Nanobody design against a Planctomycetota lipoyl-binding domain-containing protein

The target was a lipoyl-binding domain-containing protein from Planctomycetota, possibly just one domain of it.

Target sequence: MIKEVTLPKISDNVDTGQVIDVLVDVGDTVDEEQSLIELETEKATFEVPSPIKGKISEIDIHKGDEIRTGQMIMKIDTEQEE

Starting nanobody (VHH), numbered sequentially along the chain: QVQLVESGGGLVQAGGSLRLSCAASGITDDNYRMGWYRQAPGKERELVAGIILLIDFTYYADSVKGRFTISRDNAKNTVYLQMNSLKPEDTAVYYCAAAEFRGRRVRYWGQGTQVTVSS

All structures here were generated by modelling, and all effects on binding were predicted from those interfaces rather than measured.

Round 1 introduced R104->S + V106->R into the binder's CDR3, and predicted affinity was much higher than for the starting design. The start had no reliable docked arrangement, whereas this variant settled into one. Neither S104 nor R106 held a steady contact with the target, so the contacts did not explain the gain, and neither mutation could be credited alone. The double mutant became the reference.

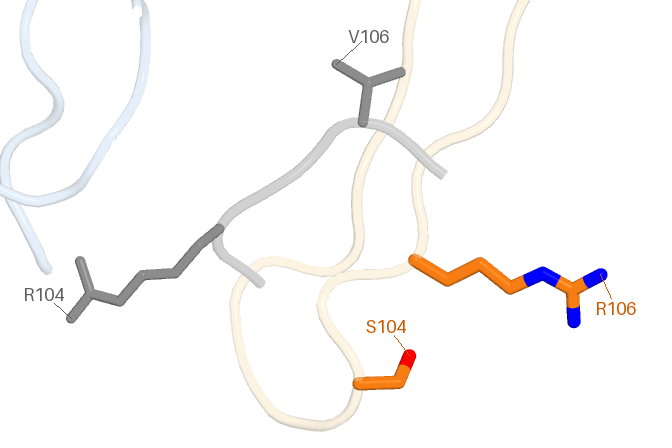
R104->S + V106->R, with old side chains gray and new ones orange; target residues, blue in the close-ups, are too distant to be drawn here. Only one of the repeated predictions is pictured each time, with dashes for its possible hydrogen bonds; the text goes by what most predictions agree on, which may be fewer bonds.

In round 2, I55->Y in CDR2 gave a far lower predicted affinity than the reference. I55 had packed against the target's K43 and F46, and with tyrosine the complex could no longer be placed with confidence. A large ring tipped with a hydroxyl probably did not fit where a compact aliphatic side chain had sat.

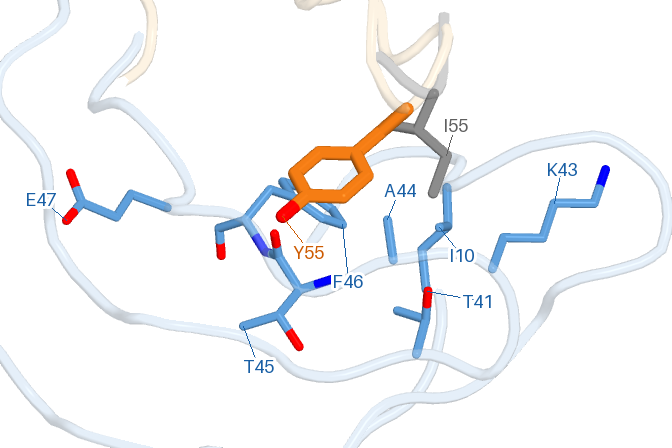
I55->Y beside target residues T41, K43 and F46.

Round 3 combined R33->I in CDR1 with F101->W in CDR3. Predicted affinity was much lower. The binder's R33 had packed on and formed a salt bridge with the target's E33, while F101 had rested against target F46. The variant had no dependable binding mode. Isoleucine cannot pair with a carboxylate and tryptophan needs more room than phenylalanine, so either change could have been responsible.

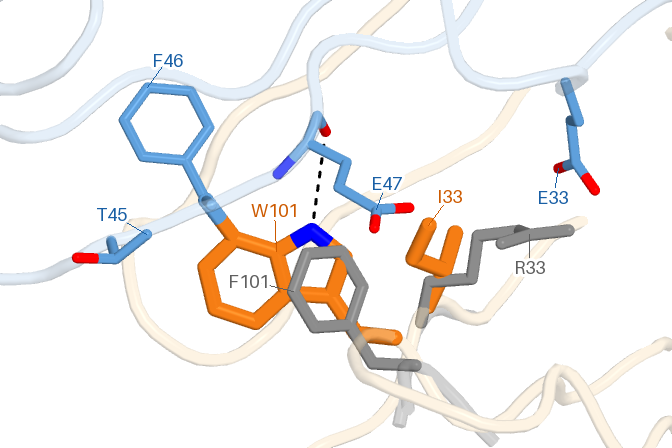
R33->I + F101->W with target residues E33, F46 and E47.

Round 4 tested I55->E in the binder, for which predicted affinity was far lower. No convincing complex replaced the one in which isoleucine lay against target K43 and F46. Although glutamate could in principle pair with the lysine, the result suggested that nonpolar packing mattered more here than an opposite charge.

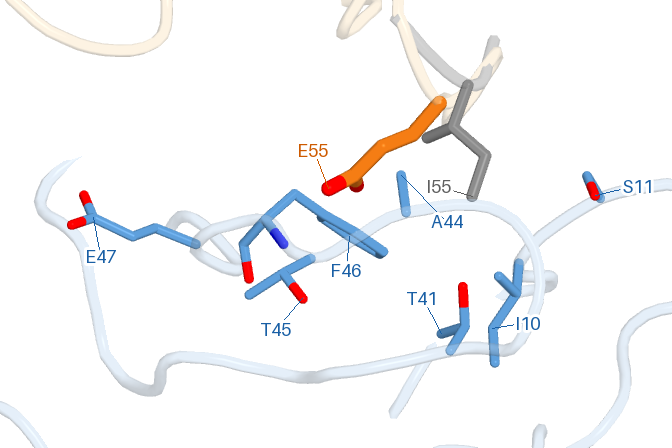
I55->E near target residues S11, T41 and F46.

With I55->L + F57->L in CDR2, round 5 also had much lower predicted affinity. The binder's F57 had covered a broad patch of the target, made of L7, P8, K9 and I10 on a loop and F46 and V48 on a strand, with I55 alongside on K43 and F46. Both replacements were hydrophobic, yet the docking became uncertain. Shape therefore seemed to matter, though the round could not say at which position.

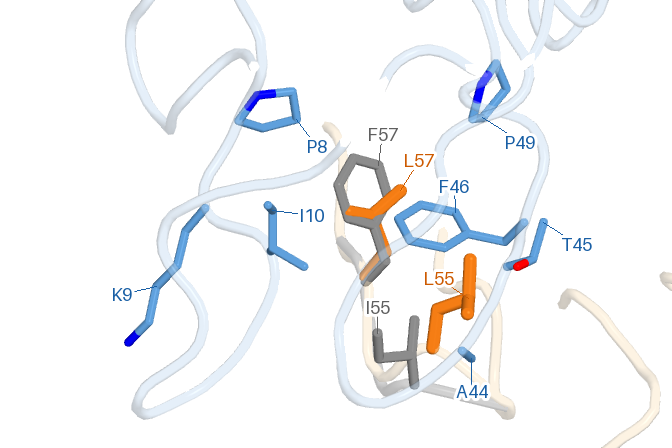
I55->L + F57->L with target residues P8, I10, F46 and P49.

The mutation in round 6 was R105->W in CDR3, and it left predicted affinity far below the reference. R105 had formed a salt bridge with the target's E47. Tryptophan offers a large surface but no positive charge, and the loss of that pairing may be why the model found no secure placement.

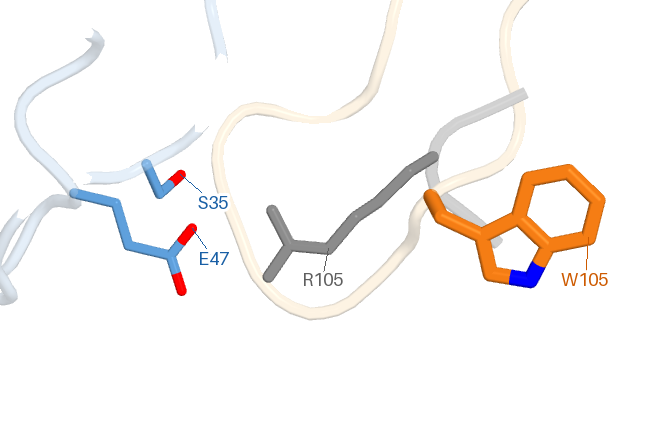
R105->W near target residues S35 and E47.

Round 7 made R102->F in the same loop. Here too, predicted affinity was much lower. The arginine had made a salt bridge with target E38 and a hydrogen bond to the backbone of target T45. Phenylalanine can do neither, and the variant lacked a well-defined complex. This acidic part of the target appeared to prefer a charged hydrogen-bond donor to an aromatic ring.

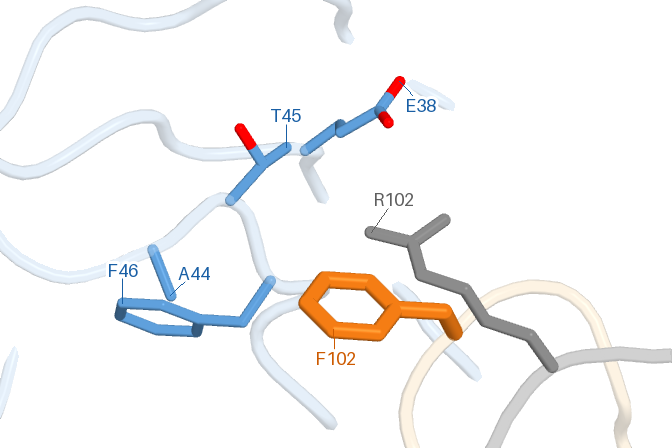
R102->F with target residues E38, T45 and F46.

For Y59->T in CDR2, tried in round 8, predicted affinity was far lower. Y59 had hydrogen-bonded to the target's E33 while packing on both E33 and P49. Threonine retains a hydroxyl but has neither the ring nor the reach, which plausibly explained why no reliable orientation was found.

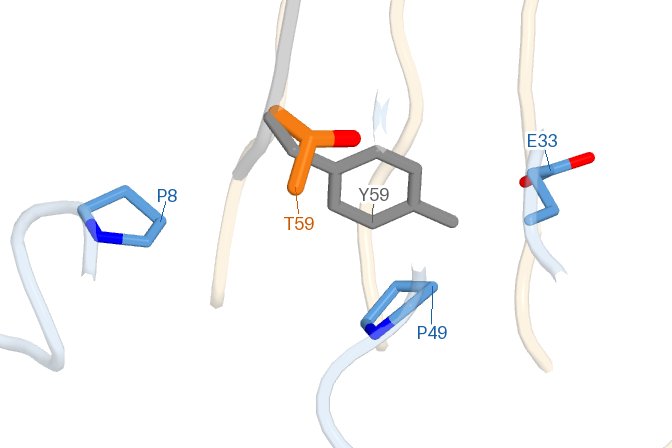
Y59->T beside target residues P8, E33 and P49.

Round 9 paired I55->E + F57->Q in the binder and came out with much lower predicted affinity. Polar groups replaced the two hydrophobic side chains that had flanked target F46, and the binding mode was left unresolved. Since I55->E had done as much alone, the round said little about glutamine at 57.

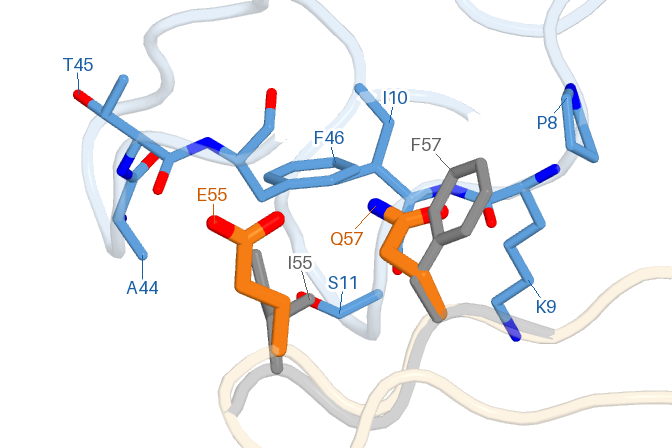
I55->E + F57->Q with target residues P8, I10 and F46.

In round 10, F101->D in CDR3 made predicted affinity higher. F101 had packed on target F46, whereas D101 only grazed target E47. The gains lay elsewhere: the binder's I55 acquired a backbone hydrogen bond to target S11, and F57 extended its packing to target P49. An aspartate near a glutamate offers no obvious attraction, so the benefit was probably indirect, perhaps because removing the ring let CDR2 seat more closely. This variant became the reference.

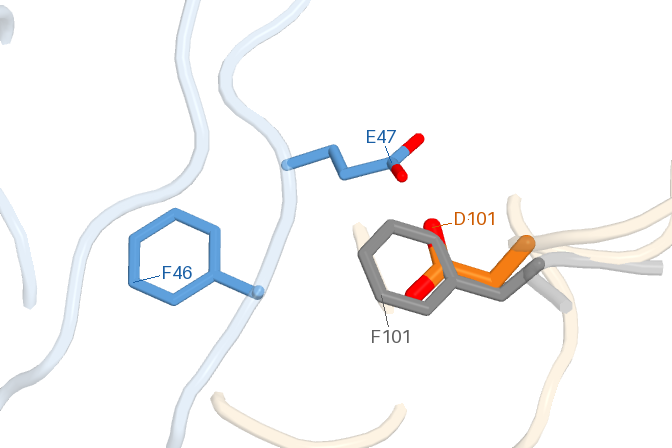
F101->D near target residues F46 and E47.

Round 11 tried I55->P + F57->R in CDR2, and predicted affinity was far lower than for the new reference. I55 had been packing on target K43 and F46 and hydrogen-bonding through its backbone to S11, while F57 covered the neighbouring patch. The variant could not be docked with confidence. Proline restricts the backbone and lacks an amide hydrogen, and arginine brings charge to a largely nonpolar surface, but their effects could not be separated.

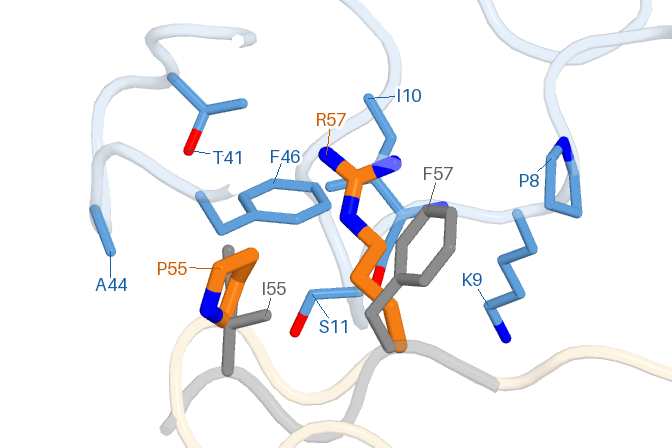
I55->P + F57->R with target residues I10, S11 and F46.

Round 12 shortened a CDR2 side chain by one carbon with I52->V. Predicted affinity was higher. I52 had packed on target F46, and V52 kept that contact while adding P49. The binder's R33 also gained a salt bridge with target E47, and I55 began to pack on S11. The smaller side chain seems to have allowed a snugger fit while staying hydrophobic. The mutation was carried forward with D101, S104 and R106 as the reference.

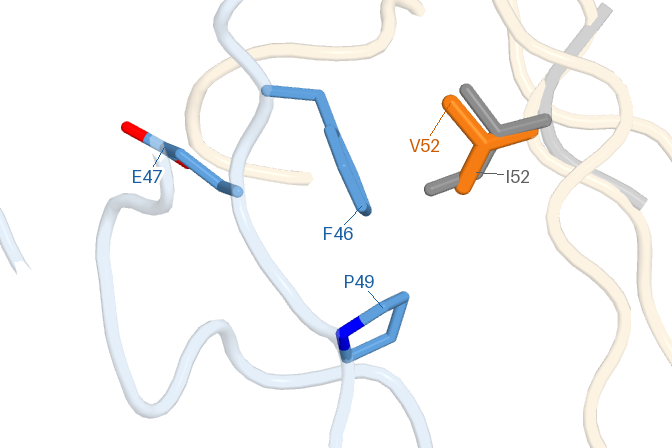
I52->V with target residues F46, E47 and P49.

F57->N followed in round 13, with a much lower predicted affinity. The binder's phenylalanine had spanned the target's L7 to I10 loop together with F46, V48 and P49, and with asparagine no stable placement emerged. This single mutation isolated position 57 and suggested that a small polar amide could not stand in for the ring.

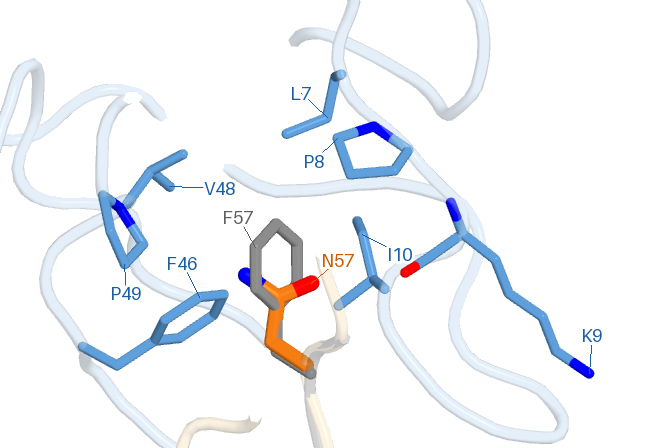
F57->N facing target residues L7, I10, F46 and V48.

Round 14 placed F57->D at the same binder position, and predicted affinity was again far lower. The model gave no trustworthy complex. Aspartate would leave most of the patch uncovered and put a charge against nonpolar side chains, and the nearby target K9 apparently offered no compensation.

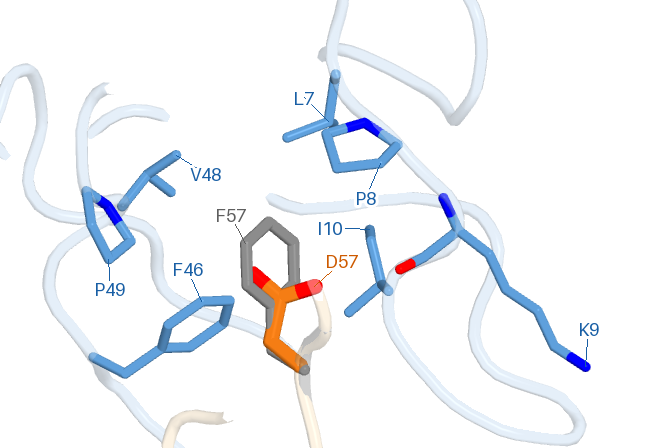
F57->D facing target residues K9, I10, F46 and V48.

In round 15, D56->I in CDR2 put predicted affinity far below the reference. Both the old and the new side chain made only glancing contact with target I10, so the contacts did not account for the loss. Aspartate often stabilizes turns, and it may have helped to position the binder's I55 and F57 on either side, but that remained conjecture.

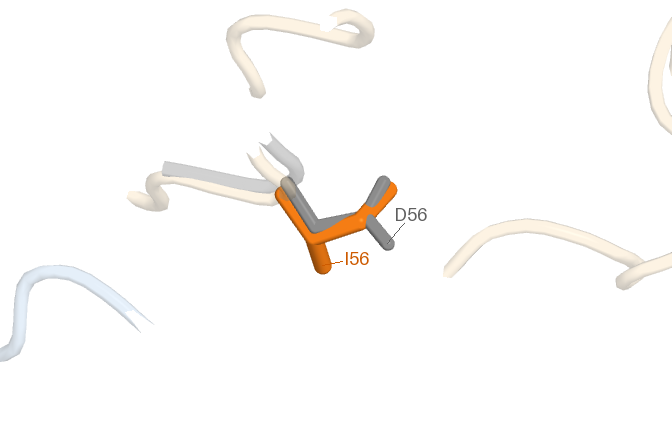
D56->I, with no target residue close enough to be drawn.

Round 16 brought I55->D + T58->A into CDR2. The pair had much lower predicted affinity. I55 had by then been packing on target S11, T41, K43 and F46, besides its backbone hydrogen bond to S11, while T58 merely brushed P8 and K9. The variant's docking was uncertain. The earlier result with glutamate made the aspartate the likelier cause, although T58->A was not tested alone.

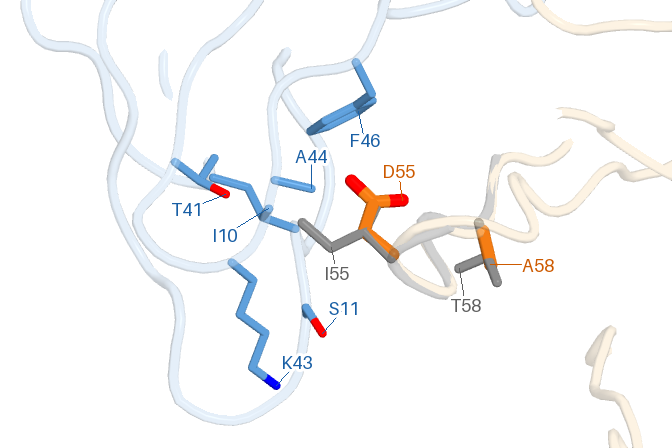
I55->D + T58->A with target residues S11, T41, K43 and F46.

Round 17 tested R33->Q in CDR1, and its predicted affinity was far lower. The binder's R33 had hydrogen-bonded to the backbone of target E33 and to S35, formed a salt bridge with E47 and packed on P49. With glutamine, no dependable arrangement remained. It can donate hydrogen bonds but is shorter and neutral, so arginine's reach and charge were probably what this site required.

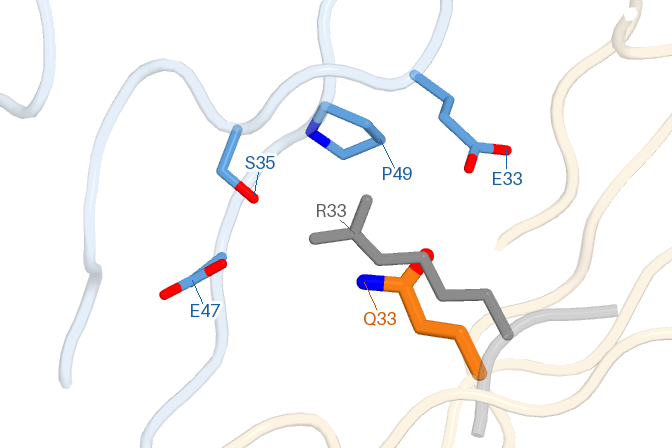
R33->Q with target residues E33, S35, E47 and P49.

In round 18, V52->F in CDR2 resulted in much lower predicted affinity. The complex still formed in the model, but F52 packed only on target P49, giving up F46. The binder's R33 also lost its hydrogen bond to S35, its salt bridge with E47 and its packing on P49. The ring probably crowded the arginine out of place, in keeping with the order seen at 52: valine ahead of both isoleucine and phenylalanine.

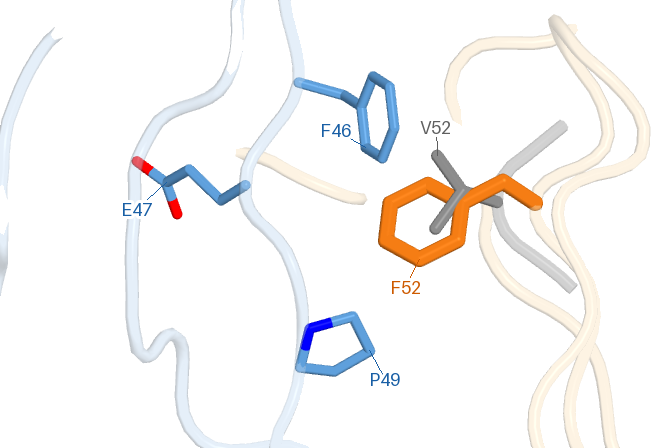
V52->F beside target residues F46, E47 and P49.

The best design overall was the reference from round 12, carrying I52->V + F101->D + R104->S + V106->R. Its predicted affinity was much higher than that of the start, and its interface was modelled with confidence.

Final sequence: QVQLVESGGGLVQAGGSLRLSCAASGITDDNYRMGWYRQAPGKERELVAGIVLLIDFTYYADSVKGRFTISRDNAKNTVYLQMNSLKPEDTAVYYCAAAEDRGSRRRYWGQGTQVTVSS

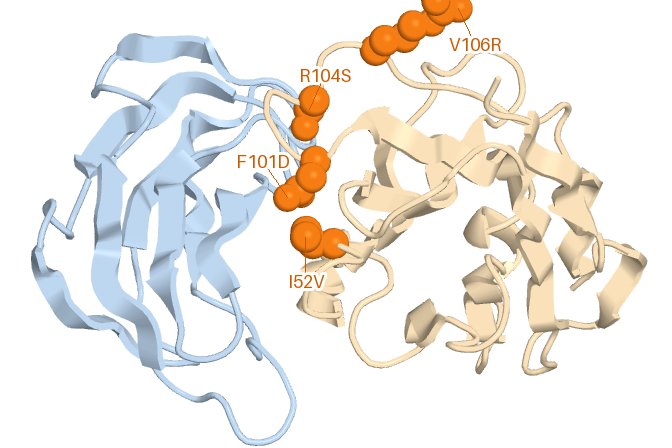
The whole final complex, with the target pale blue, the binder pale orange and the side chains that differ from the start as orange spheres.

For this target, the predictions favored a hydrophobic CDR2 fitted around F46, P49 and the L7 to S11 loop. On the binder, that meant phenylalanine at 57 to cover the broad patch, isoleucine at 55 against target S11, T41, K43 and F46, and a small valine at 52. Tyrosine at 59 supplied both packing on target P49 and a hydrogen bond to E33, and L54 rested on target A44.

Around that core, the predictions favored arginines facing the target's acidic residues. Binder R33 reached E47 and S35, and R102 paired with E38 and E47. R105 also resisted replacement when tested, although its salt bridge was not among the final contacts. Other contacts in the final model were never tested by mutation: binder R107 and Y37 with target E33, L47 with E32, E33 and P51, and salt bridges from binder E44 and D62 to target K53 and K3, respectively.

The changes to avoid, on these predictions, were polar or charged side chains at binder positions 55 and 57, larger rings at 52 and 55, a short side chain at 59, and neutral replacements for R33, R102 or R105. Residues with little direct contact mattered as well: the models preferred aspartate to isoleucine at 56, aspartate to phenylalanine at 101, and S104 with R106 as a pair.